# Fitting a minibinder to a TlpA family disulfide reductase

A tryptophan sits just ahead of a Cys-Pro-Pro-Cys motif in our target, a TlpA family protein disulfide reductase, and a 72-residue minibinder lays two helices around it. Everything we say about binding is computed, structures and outcomes alike, and none of it is measured.

Target: MGCYSSTHPPRIGSAAPDFTVQDSDHKVTLSQFRGRVVVLNFWATWCPPCIEETPSLIKMQSRMKDKGVVVLAVSIDVDDAAYHKFLKDYGVNMVTVRDDAQKAASLYGTHGWPESYVIDRSGVIRRKFIGPVEWNSPEVTEFLNRL

Starting binder: RRRYRVYDEDDYEDYWDEFLEMMAEWYDKMSPEEREELKRIFQRQVKDLRREHPKRARRLEKFLRYIEERER

Modelled complex:
Amino acid sequence: MGCYSSTHPPRIGSAAPDFTVQDSDHKVTLSQFRGRVVVLNFWATWCPPCIEETPSLIKMQSRMKDKGVVVLAVSIDVDDAAYHKFLKDYGVNMVTVRDDAQKAASLYGTHGWPESYVIDRSGVIRRKFIGPVEWNSPEVTEFLNRL
Amino acid sequence: RRRYRVYDEDDYEDYWDEFLEMMAEWYDKMSPEEREELKRIFQRQVKDLRREHPKRARRLEKFLRYIEERER
Repeated sequence: MGCYSSTHPPRIGSAAPDFTVQDSDHKVTLSQFRGRVVVLNFWATWCPPCIEETPSLIKMQSRMKDKGVVVLAVSIDVDDAAYHKFLKDYGVNMVTVRDDAQKAASLYGTHGWPESYVIDRSGVIRRKFIGPVEWNSPEVTEFLNRL
Repeated sequence: RRRYRVYDEDDYEDYWDEFLEMMAEWYDKMSPEEREELKRIFQRQVKDLRREHPKRARRLEKFLRYIEERER
């Protein structure tokens, strides 16, 4: 009765909660990606393990986009200039959107970063990663390719 | 290396400790604006964690007190 905290984070095997977030560059709705495997990645430019994994995330996206795998990165950065500087400095060319109100992160109950969900072509969560991932490893890319 | 190990829910507490250690080291490199953003985010997280993850909430409250004392 007195608790308004969000419920549990989405479970593996459940439908990924839908959301729309918009910044000055993009308006993104998760359900628009049905038919593709989505790597939903929550991050921030000030988050050291997020920075650590960014090169492999970029490489994986580049290799697998023609196979129907897309990265949807959702940043919680409030500082728009820092966000865009990071995108430029790292050569980020995947779909990323700045959600400074944490609309999507709150919906997913994200408490640490990075945190990622692998969502299959039907919108079902197949895996969750807590912390940085070597996205371009054979283990990860083979898993993504089978979905 | 094994720094890219996959963490799941069973491993979350290990990652949480590592994450807060990394943030403490990184805090001194952050701009004043980034520091204020971090504090607002973590203060919100304390409220979200309190019911379901009280140990995590206490660790985060301690971290927040630590960084605020350094700024006096």

Initially, helix 1 runs from the target's Ile130 past its Trp113 to its Pro48, while helix 2 crosses target Val78, Trp46 and His111. Each candidate mutates the running best and is compared with it. Residues belong to the binder unless we call them the target's.

## Val6→Met + Tyr15→Arg + Phe42→Lys

This candidate is predicted to bind far worse. Tyr15, in helix 1, originally hydrogen-bonds to the target's Trp113 backbone and covers its Ile130, Gly131 and Pro132. Arginine may suit that nonpolar patch poorly, but the new pose is too uncertain to tell.

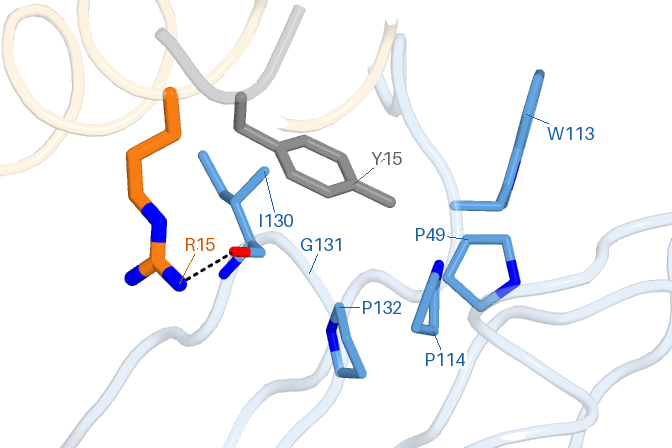
Tyr15→Arg, old side chain gray and new orange, with target residues including Trp113 and Ile130 in blue. These views use one predicted model apiece and draw its polar contacts as dashes; the text counts only contacts that most of the models share.

## Tyr15→Trp + Phe19→Trp + Ile41→Phe

These larger side chains underperform in silico. Trp15 bonds to the backbone of target Ile130, while Trp19 takes over the bond to target Trp113 and leaves target Pro49. Phe41 keeps isoleucine's partners. Perhaps the combined bulk unsettles the fit.

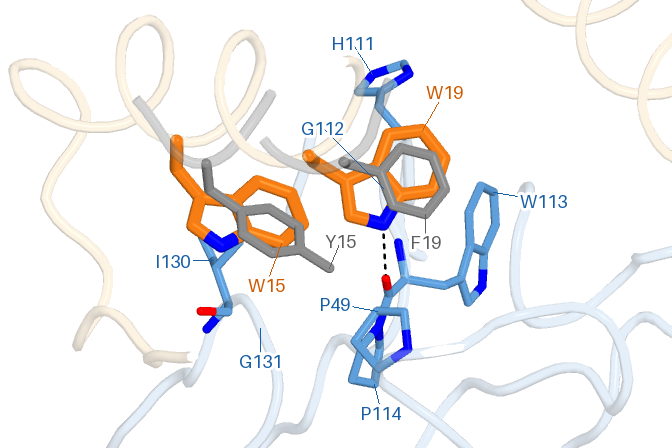
Tyr15→Trp + Phe19→Trp beside target Pro49, Trp113 and Ile130.

## Asp8→Trp + Gln45→Tyr + Asp48→His

Together, these mutations are predicted to weaken binding. Gln45, in helix 2, starts out bonded to the target's His111 backbone, whereas both aspartates only graze the surface. Without a reliable new pose, the cause stays open.

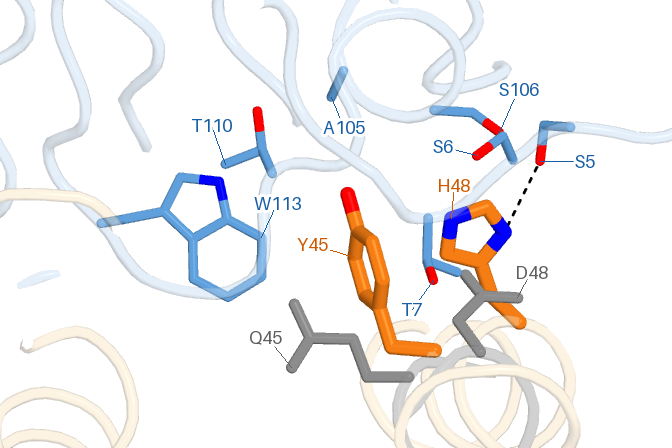
Gln45→Tyr + Asp48→His with target Ser106, Thr110 and Trp113.

## Trp16→Tyr + Phe42→Met

Predicted binding is about the same, so we keep the starting design. The pose shifts: position 16 loses target His111, while Met42 reaches target Trp46. Loss and gain may cancel.

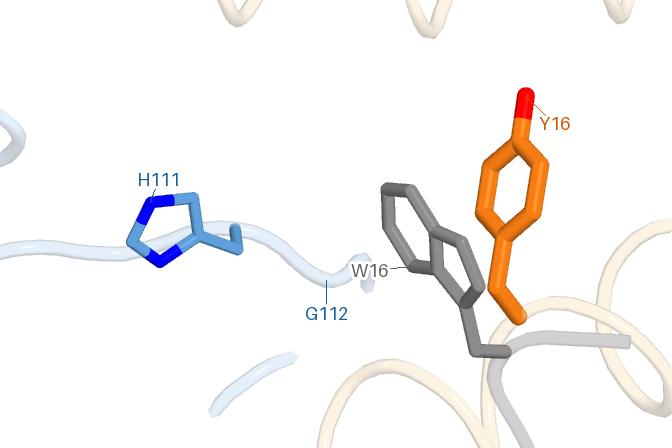
Trp16→Tyr near target His111 and Gly112.

## Glu33→Lys + Glu34→Gln

This pair outperforms the start in silico and becomes the running best. Neither helix 2 glutamate has a steady partner, but Lys33 now meets target Asp79, and Gln34 rests against target Trp46. Removing negative charge near an acidic target loop plausibly helps.

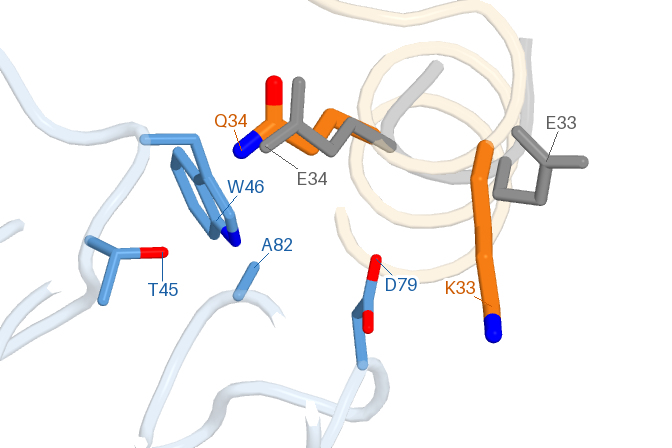
Glu33→Lys + Glu34→Gln with target Thr45, Trp46 and Asp79.

## Tyr15→Met + Trp26→Phe

Here the design is predicted to bind worse. Methionine lacks tyrosine's ring and hydroxyl, and it keeps only target Ile130, forfeiting the bond to target Trp113. Phe26 spreads onto target Trp46 and Ile51, apparently without compensating.

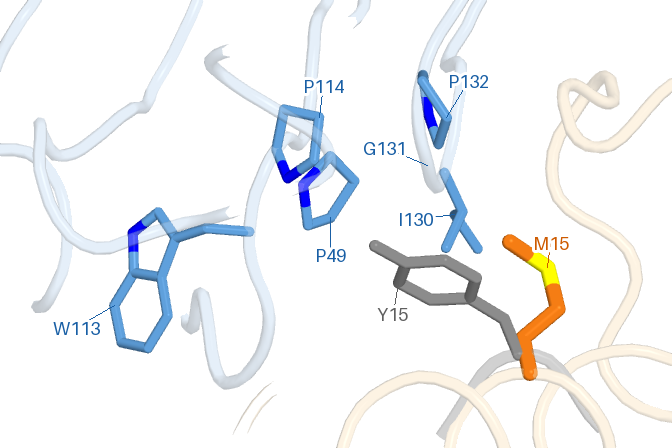
Tyr15→Met beside target Trp113, Ile130 and Pro132.

## Arg2→Phe + Ile41→Leu + Asp48→Glu

These mutations are predicted to strengthen binding, and we carry all three forward. Unlike the arginine, Phe2 settles against target Pro49 and Glu52. Position 41, previously on target Trp113 alone, now also meets target Trp46, and the longer Glu48 hydrogen-bonds to target His111. Any of them could contribute.

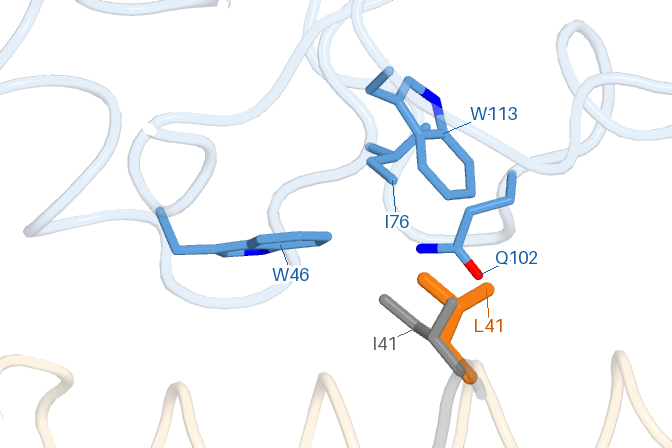
Ile41→Leu with target Trp46 and Trp113.

## Tyr4→Lys + Leu38→Ile

The candidate is predicted to bind better and takes over as the running best. Loop position 4 gives up target Pro132 and Val133, while Ile38 stays on target Trp46, as leucine does. Met22 gains target Pro48, but the contacts offer no clear explanation.

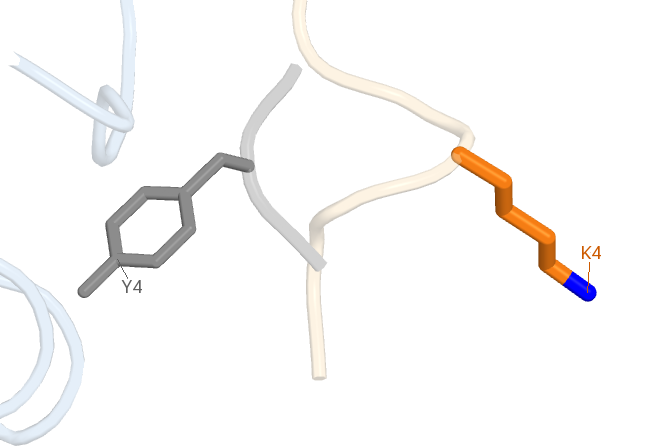
Tyr4→Lys, with the old binder laid onto the new pose.

## Val6→Glu + Glu37→Gly + Arg44→Lys

In silico, this combination underperforms badly. Glu37 hydrogen-bonds to target Trp46 and the backbone of target Val78 and Asp79. Glycine makes none of those bonds and may also loosen helix 2. Lys44 drops arginine's bond to target Gln102, and position 6 remains unengaged.

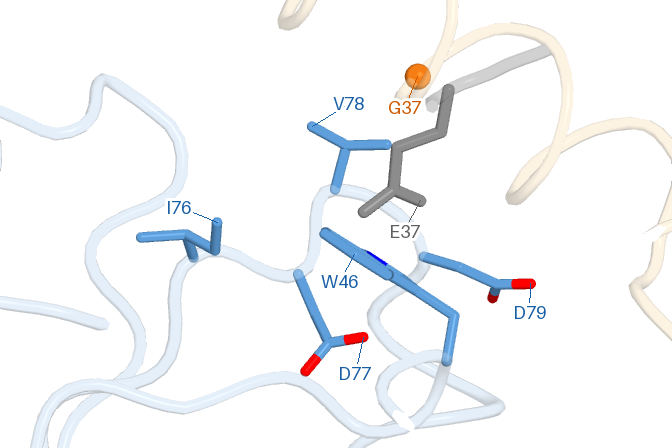
Glu37→Gly near target Trp46, Val78 and Asp79.

## Lys33→Glu + Leu41→Ser

Binding is predicted to weaken sharply. Reversing the charge at 33 removes a salt bridge to target Asp79. Small, polar serine also loses leucine's packing against both target tryptophans, probably leaving a hydrophobic gap.

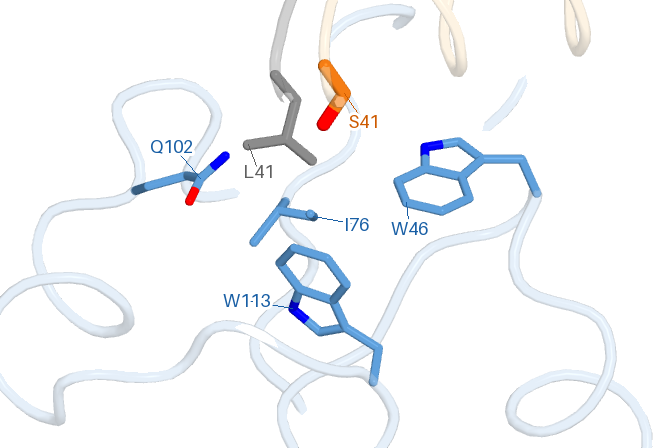
Leu41→Ser with target Trp46, Ile76 and Trp113.

## Trp16→Tyr + Glu37→Ala

This candidate roughly ties in silico, and the running best stays. Tyr16 keeps target His111 and adds target Gly112, while Ala37 loses all the glutamate's hydrogen bonds. Those bonds may be dispensable, or their loss may be offset by Tyr16 or by less repulsion from target Asp77.

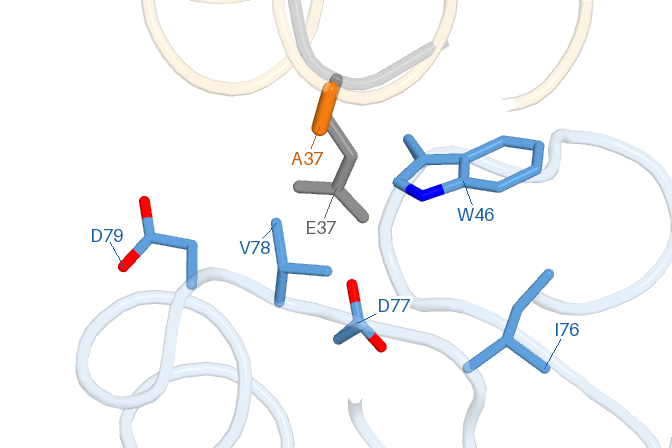
Glu37→Ala beside target Trp46, Asp77 and Val78.

## Trp16→Thr + Phe19→Tyr + Gln45→Val

We get a design predicted to bind much worse. Thr16 loses target His111, Tyr19 leaves target Trp113, and Val45 cannot make glutamine's bond to the target's His111 backbone. The pose shifts and Tyr15 changes bonding partner, suggesting a disturbed interface centre.

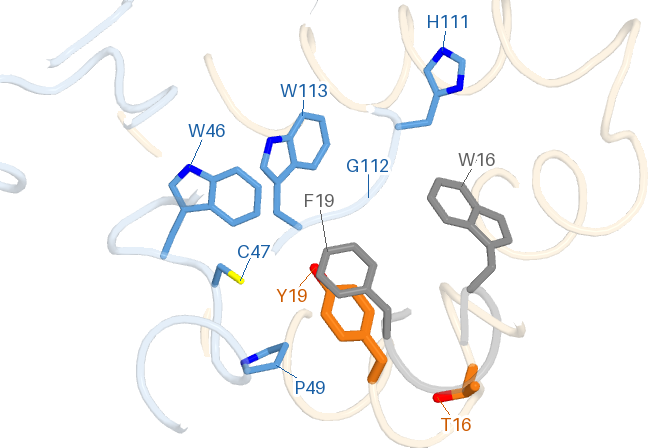
Trp16→Thr + Phe19→Tyr with target Pro49, His111 and Trp113.

## Tyr15→Trp + Phe42→Met + Arg44→Lys

The trio underperforms in silico. In a different pose, Met42 meets target Trp46, and Lys44 trades target Gln102 for a salt bridge with target Asp79. Trp15 again lacks tyrosine's bond to target Trp113, which may be part of the cost.

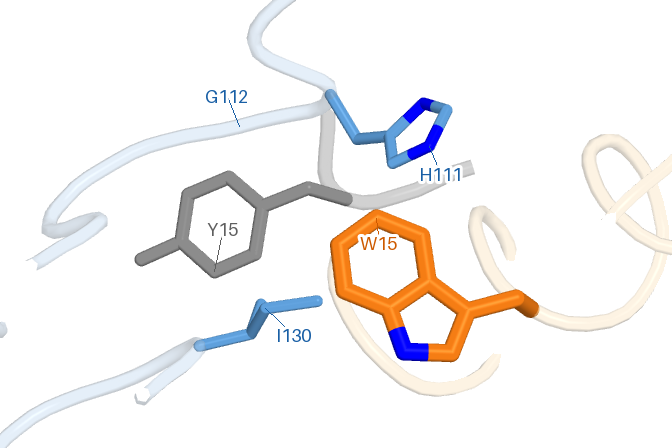
Tyr15→Trp near target His111 and Ile130, with the old binder laid onto the new pose.

## Asp8→Ile + Met23→Tyr + Gln34→Glu

Far weaker binding is predicted here. Tyr23 extends methionine's footprint on target Trp46 and Pro48 as far as target Trp113, but the binder sits differently. Glu34 loses glutamine's hold on target Thr45 and Trp46, and position 8 stays free. A broader local footprint need not mean a better overall fit.

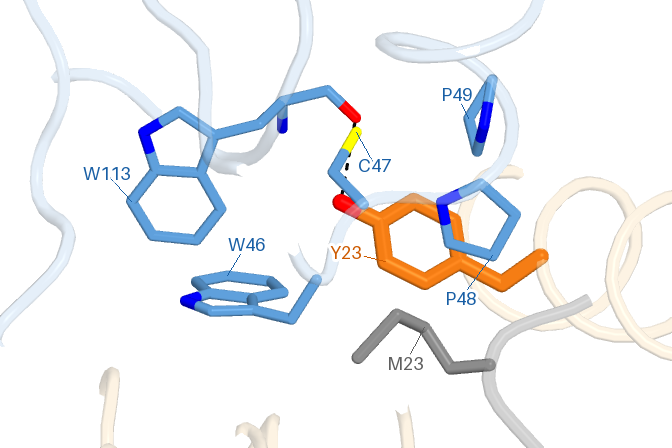
Met23→Tyr with target Trp46, Pro48 and Trp113.

## Tyr15→Arg + Trp26→Met + Glu37→Asp

This set is predicted to bind worse. Arg15 holds none of tyrosine's partners, and Met26 loses target Ile51. The shorter Asp37 retains the backbone bonds but misses target Trp46. Lost aromatic packing may matter.

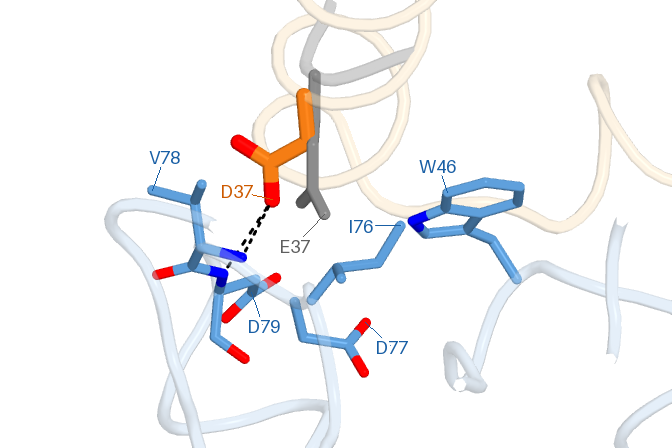
Glu37→Asp near target Trp46, Val78 and Asp79.

## Glu37→Lys + Arg51→Thr

The pair underperforms by a wide margin in silico. Lys37 keeps only packing against target Val78, finding no salt bridge with the nearby aspartates, and Thr51 loses arginine's contact with target Tyr4. Since the Ala37 candidate ties, missing hydrogen bonds alone may not explain this.

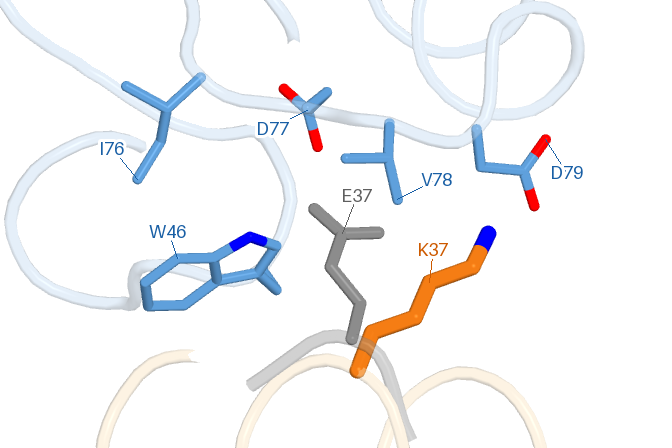
Glu37→Lys beside target Asp77, Val78 and Asp79.

## Val6→Glu + Glu9→Thr + Lys33→Glu

These changes are predicted to weaken binding. Positions 6 and 9 make at most glancing contact, before or after. Glu33 again forfeits the salt bridge to target Asp79, a plausible cause, although Phe2 also loses target Pro49 and Pro132.

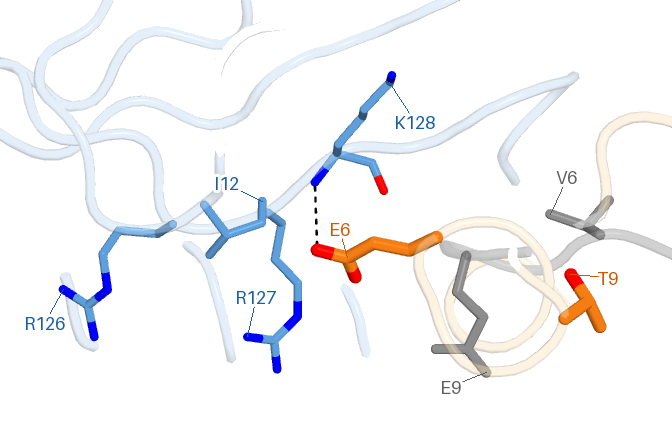
Val6→Glu + Glu9→Thr near target Ile12 and Lys128, with the old binder laid onto the new pose.

## Trp16→Tyr + Ser31→Thr + His53→Phe

This candidate outperforms the running best in silico and replaces it. Tyr16 adds target Gly112 to its contact with target His111, which the previously unengaged loop position 53 now also reaches. Thr31, like serine, only brushes target Asp79. Aromatic packing around the histidine may help, but earlier Tyr16 candidates merely tie, so we cannot credit tyrosine alone.

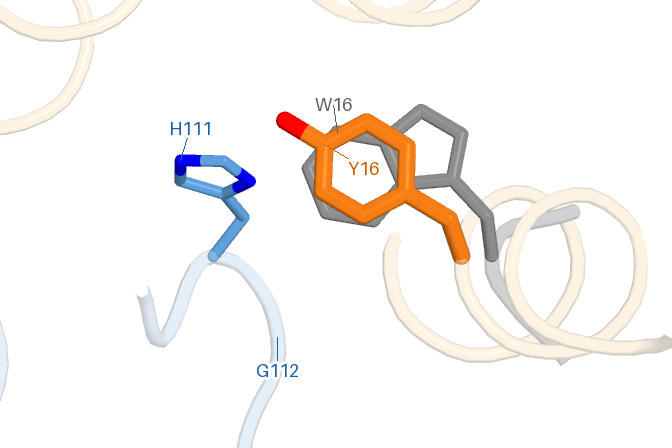
Trp16→Tyr with target His111 and Gly112.

## Val6→Glu + Phe19→Leu

The result is predicted to bind worse. Glu6 gains a salt bridge to target Arg127, but Leu19 loses target Trp113, and Phe53 comes away from target His111. Phenylalanine's ring seems better able to span target Pro49 and Trp113.

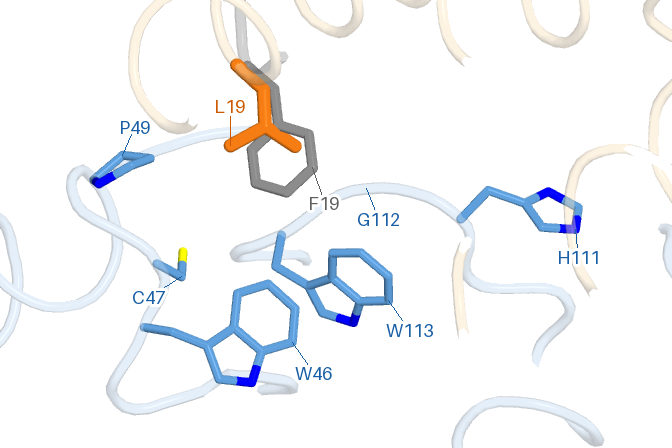
Phe19→Leu beside target Pro49, Gly112 and Trp113.

## What this target asks of a binder

The overall best carries Arg2→Phe + Tyr4→Lys + Trp16→Tyr + Ser31→Thr + Glu33→Lys + Glu34→Gln + Leu38→Ile + Ile41→Leu + Asp48→Glu + His53→Phe. It is predicted to bind far better than the start, with a confidently modelled interface.

Final binder: RFRKRVYDEDDYEDYYDEFLEMMAEWYDKMTPKQREEIKRLFQRQVKELRREFPKRARRLEKFLRYIEERER

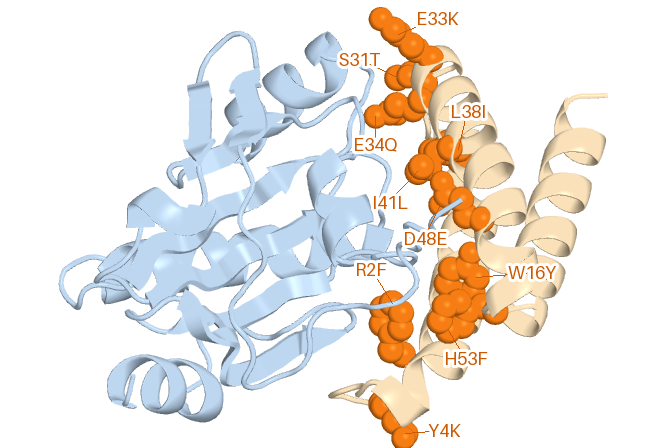
The final complex, target pale blue and binder pale orange, with mutated side chains as orange spheres.

Because mutations arrive in groups, our lessons are inferences. On helix 1, the predictions favor tyrosine at 15, covering target Ile130 through Pro132 while bonding to the target's Trp113 backbone, and phenylalanine at 19. Around target Trp46 they favor hydrophobic Met23, Ile38 and Leu41, and around target His111, aromatics at 16 and 53. Along the acidic target loop, they favor positive Lys33 and neutral Gln34, with glutamate, or possibly alanine, at 37.

They disfavor candidates that replace Tyr15 or Phe19, put a small polar residue at 41, return acids to 33 or 34, or place glycine or lysine at 37.